Nanobody substitutions against a DUF4258 domain protein

The surface covered by this nanobody was a patch of largely nonpolar strands, bordered by loops, on a DUF4258 domain-containing protein from Microbacteriaceae. All structures and binding effects described here came from computational prediction, with no laboratory testing.

Target sequence: MRKLAAQNRADYREHDPVRSAAHERALDTIRDGTAQRAIRAGNIPAYLTSVPIAGRPDDIIVWELIHEPEGDRAIILWLGPLDPL

Starting nanobody: QVQLVESGGGLVQAGGSLRLSCAASERISSFFSMGWFRQAPGKEREFVAAIIIRADKTDYADSVKGRFTISRDNNKNTISLQMNSLKPEDTAVYYCAALRLKRDLTITDDDYHWGQGTQVTVSS

Predicted complex (target, then binder):
């Protein structure tokens, strides 16, 4: 997980438990390979996963899949609101 | 509404360098990604380089890897493309493009905003 994604995740855990719980559920689907909203981002080799949050607009997780001989690894590049402003 | 303006194109000898810039009428942080495409006469527009703005993640076409570098300058609200070791086959009109995500996360060509393009000509 990249540094800014880890900072955002930690901030939500401390200050926004509803958002934090939604992100943890979405991260679990990426880890176990069941993420249903994994969409590649245009020409960039990255996936987008929706983070549904009760009563709020969805957040997103941006991640990439690294193919290694031992198997695939997910790298979380960014997470947070779809509309940053 | 969104306006993208390219600059820095021109004529250069093979082996030379150019730096393209793209100025945006909105904060570049409002876009999910920005990038560069190019089109030579009689050819389809092709991908050159892109950056996911929020993730600071870059990608390049295989034909330009190691020679071209995309970067951003939040203070100037621009992205740039540093083009080194230029070859005649790099000759094209270079277009800046910006992508804003839709709520359903689908991406089509109509979701891109395009600049008007800047000519790059690399002579033998």
């Amino acid at each position: 997980m990249r540094k800014l994604a880890a900072q955002n995740r930690a901030d939500y855990r401390e200050h926004d438990p509803v958002r934090s719980a939604a992100h943890e559920r979405a991260l679990d689907t990426i880890r176990d390979g069941t993420a249903q909203r994994a969409i590649r981002a245009g020409n960039i080799p990255a996936y987008l996963t929706s983070v549904p949050i009760a009563g709020r607009p969805d957040d997103i997780i941006v991640w990439e899949l690294i193919h290694e001989p031992e198997g695939d690894r997910a790298i979380i590049l960014w997470l947070g609101p779809l509309d940053p402003l | 509404q969104v306006q993208l303006v390219e600059s820095g194109g021109g004529l250069v000898q093979a082996g030379g360098s150019l730096r393209l810039s793209c100025a945006a009428s909105e904060r570049i942080s409002s876009f999910f990604s920005m990038g560069w495409f190019r089109q030579a006469p009689g050819k389809e527009r092709e991908f050159v380089a892109a950056i996911i703005i929020r993730a600071d993640k870059t990608d390049y076409a295989d034909s330009v890897k190691g020679r071209f570098t995309i970067s951003r300058d939040n203070n100037k609200n621009t992205i740039s493309l540093q083009m080194n070791s230029l070859k005649p086959e790099d000759t094209a009109v270079y277009y800046c493009a910006a992508l804003r995500l839709k709520r359903d996360l689908t991406i089509t060509d109509d979701d891109y905003h395009w600049g008007q393009g800047t000519q790059v000509t690399v002579s033998s």

Residues are numbered sequentially along each chain, not by an antibody scheme. Every substitution was made in the binder, starting from the best design so far.

L105S replaced a CDR3 leucine that lay against the target's Leu48 and Ile60. Compared with the starting design, it was predicted to bind much more loosely. No reliable pose emerged, but a small polar serine would probably cover those greasy side chains poorly.

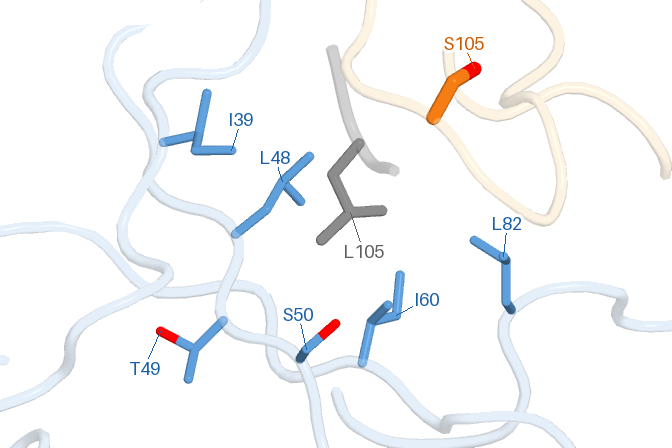
L105S overlaid on the earlier design's pose near target Leu48 and Ile60, with the old side chain gray, the new one orange and target residues blue. In every panel, a dashed line is a polar contact in that particular model; the description keeps to bonds found in a majority of the models.

K57Y changed a CDR2 lysine that formed a salt bridge with target Glu64 and rested on Leu77. The substitution was judged likely to benefit binding and was carried forward. Tyr57 hydrogen-bonded to Glu64 and packed against the target's Arg2, Glu64 and Leu77, while binder Arg54 and Ala55 gained contacts with target Trp78. The ring apparently added packing while leaving the carboxylate a polar partner.

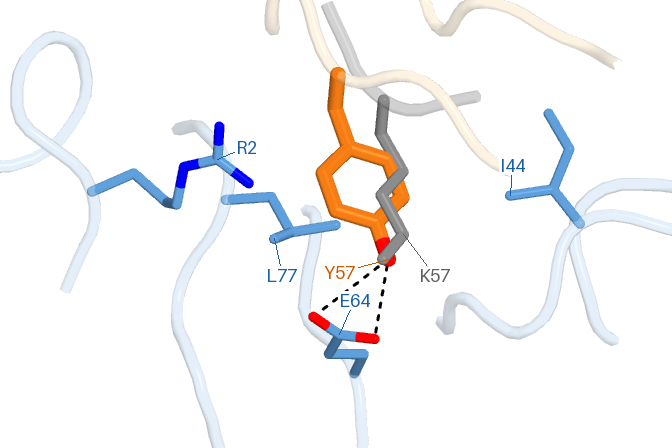
K57Y with target Arg2, Glu64 and Leu77.

S30G+K102L altered a CDR1 serine and a CDR3 lysine that only grazed target Pro84 and Leu82, respectively. The predicted verdict was a greatly impaired binder. The complex could not be modelled with confidence, and such faint original contacts did not explain the loss.

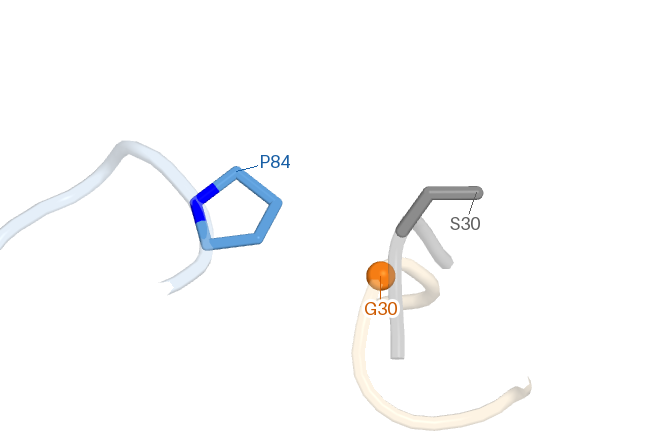
S30G with target Pro84.

D59Y replaced a CDR2 aspartate that sat against target Pro45. Relative to the best design so far, it produced tighter predicted binding and was kept alongside K57Y. Tyr59 covered the target's Ile44 and Pro45 and gave Glu64 a second hydrogen bond, although a few contacts elsewhere were lost. A neutral aromatic donor plausibly suited this nonpolar loop and its neighboring acid better than another negative charge.

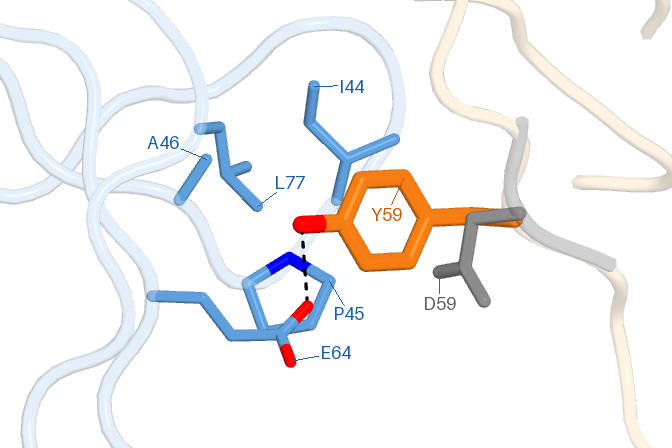
D59Y with target Ile44, Pro45 and Glu64.

Y59F+L101F changed that tyrosine, with its hydrogen bond to Glu64, and a CDR3 leucine touching target Leu48 and Leu82. The pair was expected to be highly detrimental to binding. Phe59 still packed against the target but could not make the hydrogen bond, and Phe101 traded Leu48 for Ile60. Either change could have contributed.

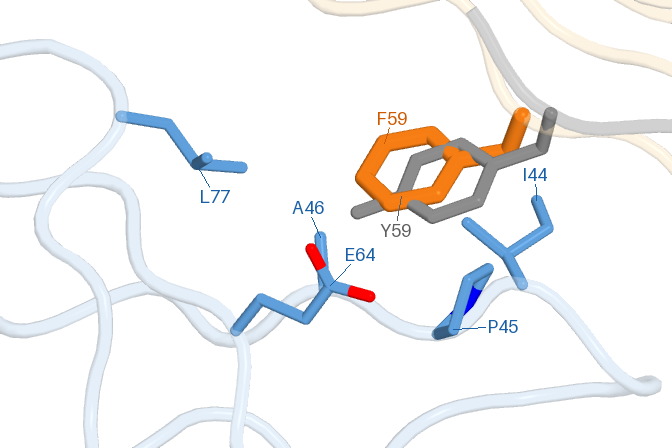
Y59F with target Pro45, Ala46, Glu64 and Leu77.

R54I+L99T involved a CDR2 arginine that leaned on target Trp78 and hydrogen-bonded to the backbone of Pro81 and Leu82, plus a CDR3 leucine with no consistent target contact. This variant came out as a much poorer binder in the prediction. Ile54 retained only the Trp78 contact, Thr99 found no steady partner, and binder Tyr59 lost its bond to Glu64. Losing the backbone hydrogen bonds was a plausible cause, though R54I was not tested alone.

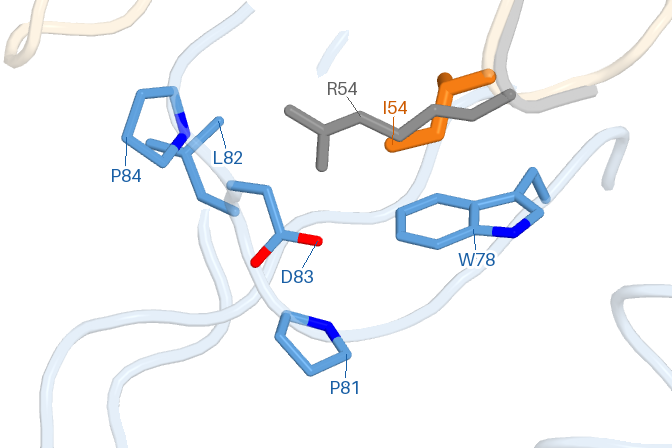
R54I with target Trp78, Pro81 and Leu82.

A50D+R54Y changed the same arginine together with a CDR2 alanine that just brushed target Ile44. Modelled binding was tighter than for the best design so far, and both substitutions joined K57Y+D59Y. Asp50 formed a salt bridge with target Arg40 and packed on Ile44. Tyr54 lay against the target's Ile60, Trp78, Leu82 and Pro84, hydrogen-bonding to the Leu82 backbone and, through its own backbone, to Trp78. Both charge pairing and broader packing may have helped, but their shares could not be separated.

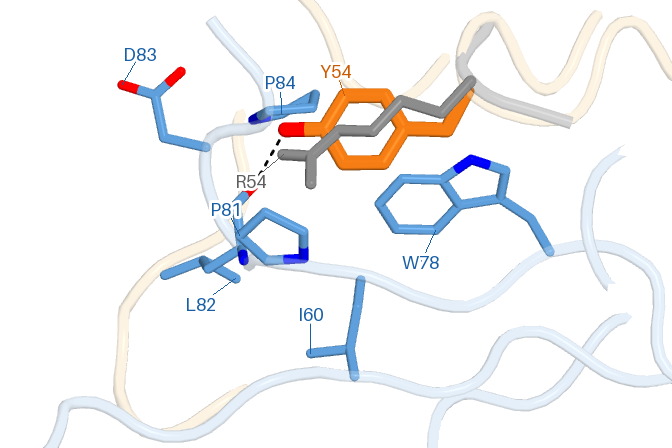
R54Y with target Ile60, Trp78, Leu82 and Pro84.

L105G removed the leucine side chain, which now rested on target Ser50 and Ile60. It was predicted to harm binding severely. Gly105 made only glancing contacts, and binder Ile107 lost its packing on target Arg40. Glycine probably left the nonpolar patch unfilled and may also have loosened CDR3.

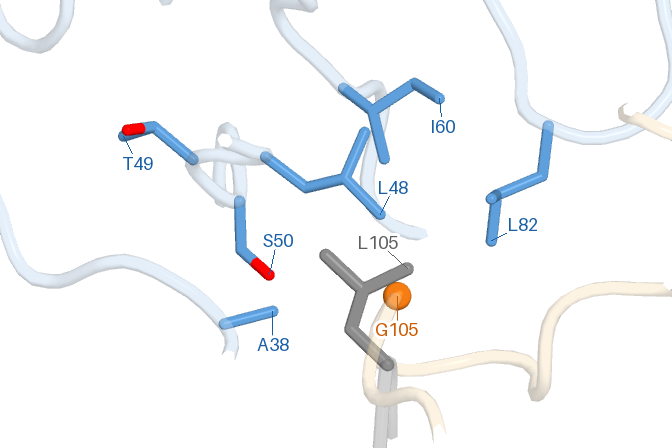
L105G with target Leu48, Ser50 and Ile60.

I107M+Y112A altered two CDR3 residues that lay on target Arg40 and Ala41, respectively. The computed verdict was an impaired binder. Met107 merely skimmed the target's Ile39 and Leu48, and Ala112 had no stable contact. Reduced coverage of the Arg40 loop was a likely reason, without either substitution being singled out.

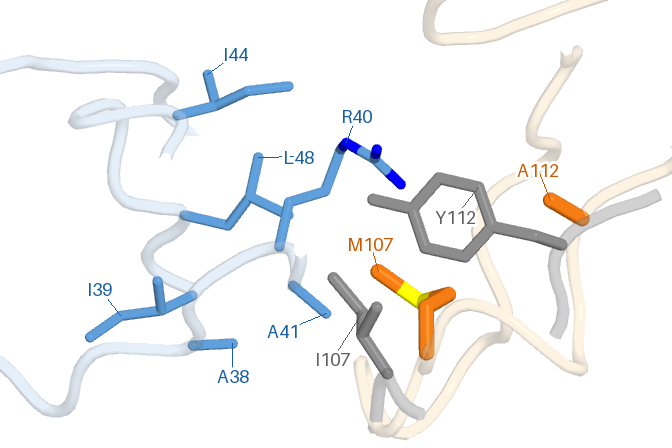
I107M+Y112A with target Ile39, Arg40, Ala41 and Leu48.

Y59F on its own removed the hydroxyl from a tyrosine that hydrogen-bonded to target Glu64 and packed on it and on Ile44, Pro45 and Ala46. It gave looser predicted binding than the best design so far. Phe59 kept all that packing and added target Leu77, but the hydrogen bond was gone and some contacts with Arg40 and Ala41 lapsed elsewhere. This suggested that the hydroxyl supplied something extra packing could not replace.

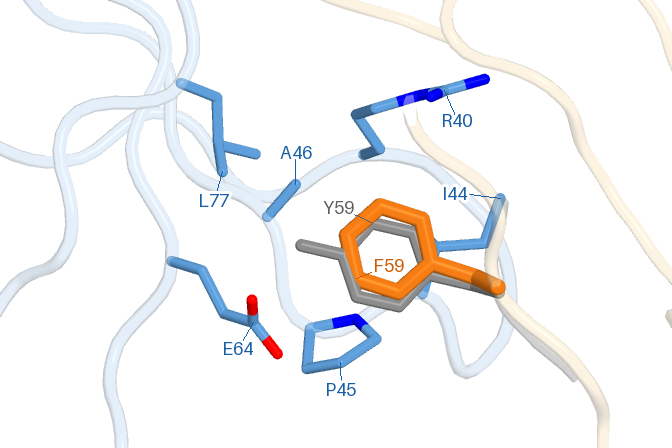
Y59F with target Ile44, Pro45, Ala46, Glu64 and Leu77.

Y54F made the same change in the tyrosine that sat among target Ile60, Trp78, Leu82 and Pro84, hydrogen-bonded to Trp78 and Leu82. It was judged likely to be strongly detrimental to binding. Phe54 touched the same residues but lost both hydrogen bonds, even the one made by its backbone. The hydroxyl therefore seemed to hold this part of CDR2 in position.

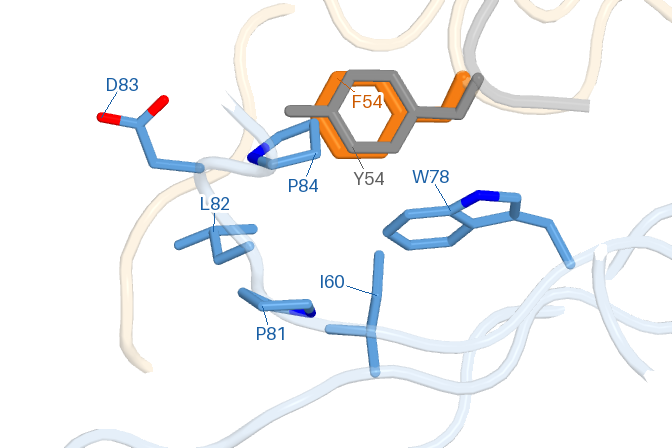
Y54F with target Ile60, Trp78, Leu82 and Pro84.

L105S was tried again on the current background, where the leucine contacted target Ser50 and Ile60. The prediction was a far weaker binder. Ser105 only grazed target Ile39, and binder Phe32, Phe37 and Phe47 each lost a contact along the Arg40 to Ile44 loop. The leucine appeared to steady the interface well beyond its own neighbors.

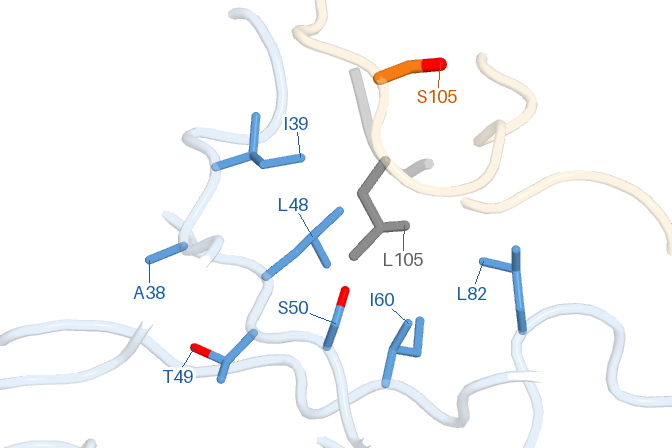
L105S with target Ile39, Ser50 and Ile60.

Y54F+L101K changed the tyrosine bonded to target Trp78 and Leu82, along with the leucine lying on Leu48 and Leu82. Against the best design so far, the pair gave much looser modelled binding. No dependable pose was found. A charge between target leucines would probably be costly, but Y54F alone had already caused a large predicted loss, so the lysine's part was unknown.

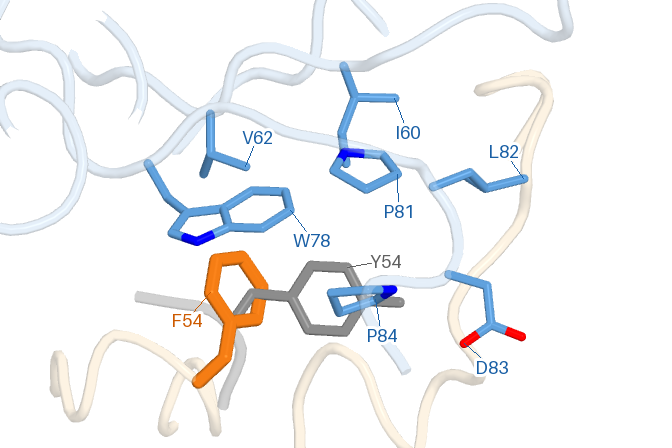
Y54F overlaid on the earlier design's pose near target Trp78 and Leu82.

K102R exchanged a CDR3 lysine that had only marginal contact with target Leu82. It was expected to be detrimental to binding. Arg102 was just as peripheral, while binder Asp50 and Tyr57 lost packing on target Ile44 and Glu64, respectively. The local contacts offered no explanation.

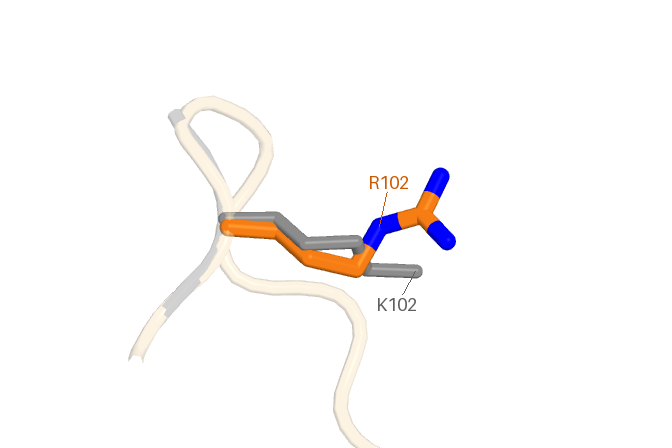
K102R, with no target residue near enough to be drawn.

I107W enlarged the isoleucine resting on target Arg40. The variant was rated an impaired binder by the prediction. Trp107 packed on the target's Ile39 and Gly42 and hydrogen-bonded to the Arg40 backbone, but binder Asp50 lost its salt bridge to Arg40. The bulky ring may have shifted the fit around this loop at a net cost.

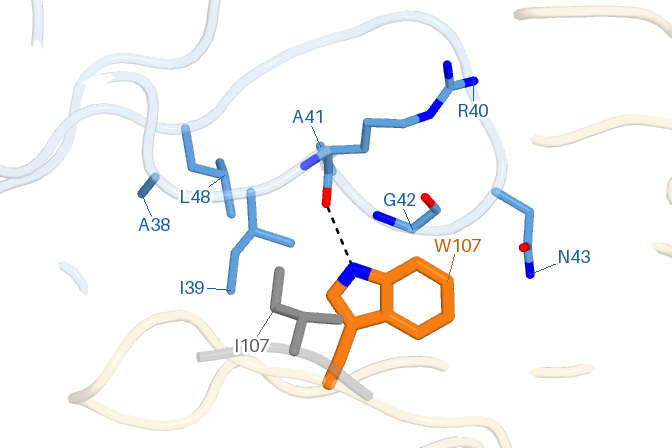
I107W with target Ile39, Arg40 and Gly42.

D56Y replaced a CDR2 aspartate that made slight contact with target Arg2. Predicted binding was looser than for the best design so far. Tyr56 reached target Leu4, while binder Tyr57 stopped packing on Glu64. The new peripheral contact perhaps failed to make up for disturbing its neighbor.

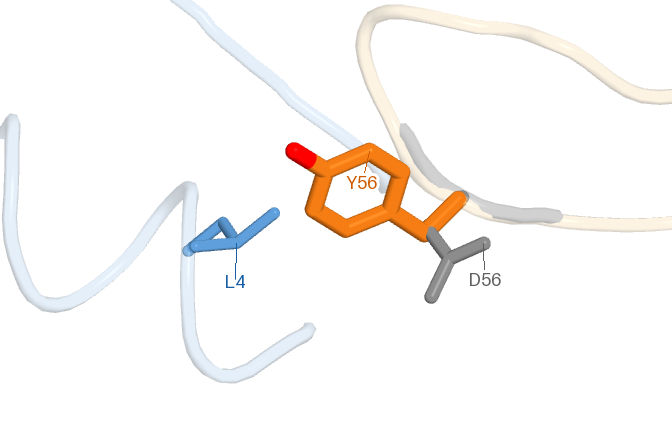
D56Y with target Leu4.

Y59N shortened the tyrosine that spanned target Ile44 to Ala46 and bonded to Glu64. It was predicted to work against binding. Asn59 came only into light contact with the target's Arg40, Pro45 and Glu64, without the hydrogen bond. Together with Y59F, this implied that the position needed both the ring's reach and the hydroxyl.

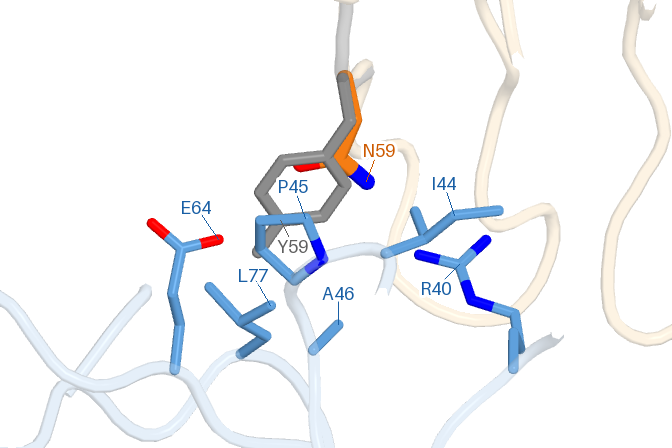
Y59N with target Arg40, Pro45 and Glu64.

Y112R changed the CDR3 tyrosine lying on target Ala41. The computed verdict was a severely impaired binder. Arg112 only skirted the target's Ala41, Gly42 and Asn43, and the binder's other contacts along that loop were rearranged. A flexible charged chain was probably a poor substitute for a flat ring, particularly near the target's positive Arg40.

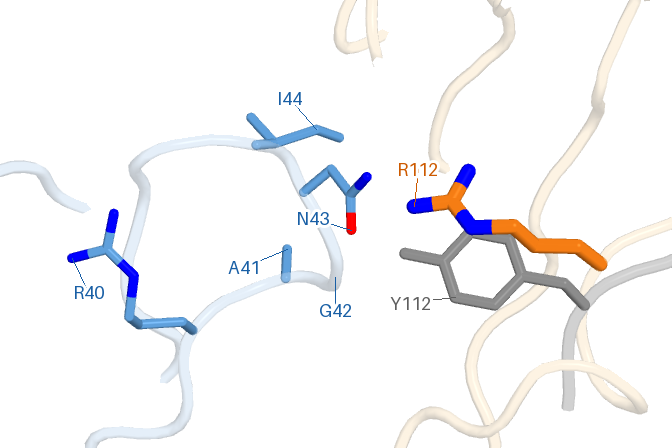
Y112R with target Arg40, Ala41, Gly42 and Asn43.

The best design overall carried A50D+R54Y+K57Y+D59Y, all in CDR2. It was predicted to bind far better than the starting nanobody, with a confidently modelled interface.

Final nanobody: QVQLVESGGGLVQAGGSLRLSCAASERISSFFSMGWFRQAPGKEREFVADIIIYADYTYYADSVKGRFTISRDNNKNTISLQMNSLKPEDTAVYYCAALRLKRDLTITDDDYHWGQGTQVTVSS

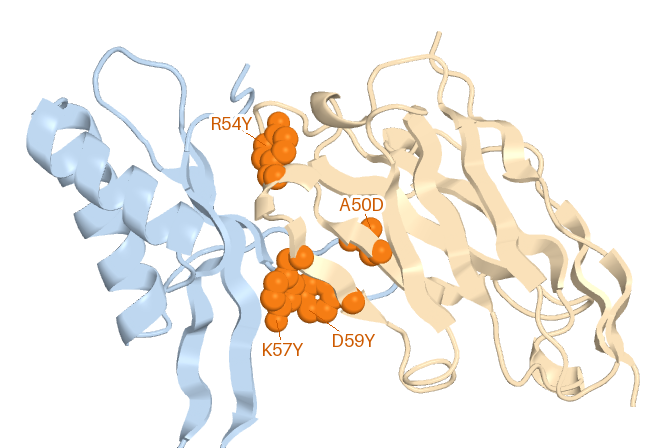
The whole final complex, with the target pale blue, the binder pale orange and side chains that differ from the start as orange spheres.

For this target, the predictions favored binder side chains that combined packing with a well-placed hydrogen bond. Tyrosine suited position 54, beside the target's Trp78 and Leu82 backbone, and positions 57 and 59, where both hydroxyls met target Glu64. Asp50 complemented target Arg40, though it was only tested together with Tyr54. In CDR3, the predictions favored keeping Leu105 on target Ile60, Ile107 on Arg40 and Tyr112 on Ala41. Binder Leu101 fitted the nonpolar surface of target Leu48 and Leu82, but was never varied alone. The changes to avoid were removing the hydroxyl at binder position 54 or 59, shrinking 59 or 105, placing tryptophan at 107 and placing arginine at 112. Substitutions at the binder's fringe positions 56 and 102 also lowered predicted binding, so a faint contact did not mean a position was free to change.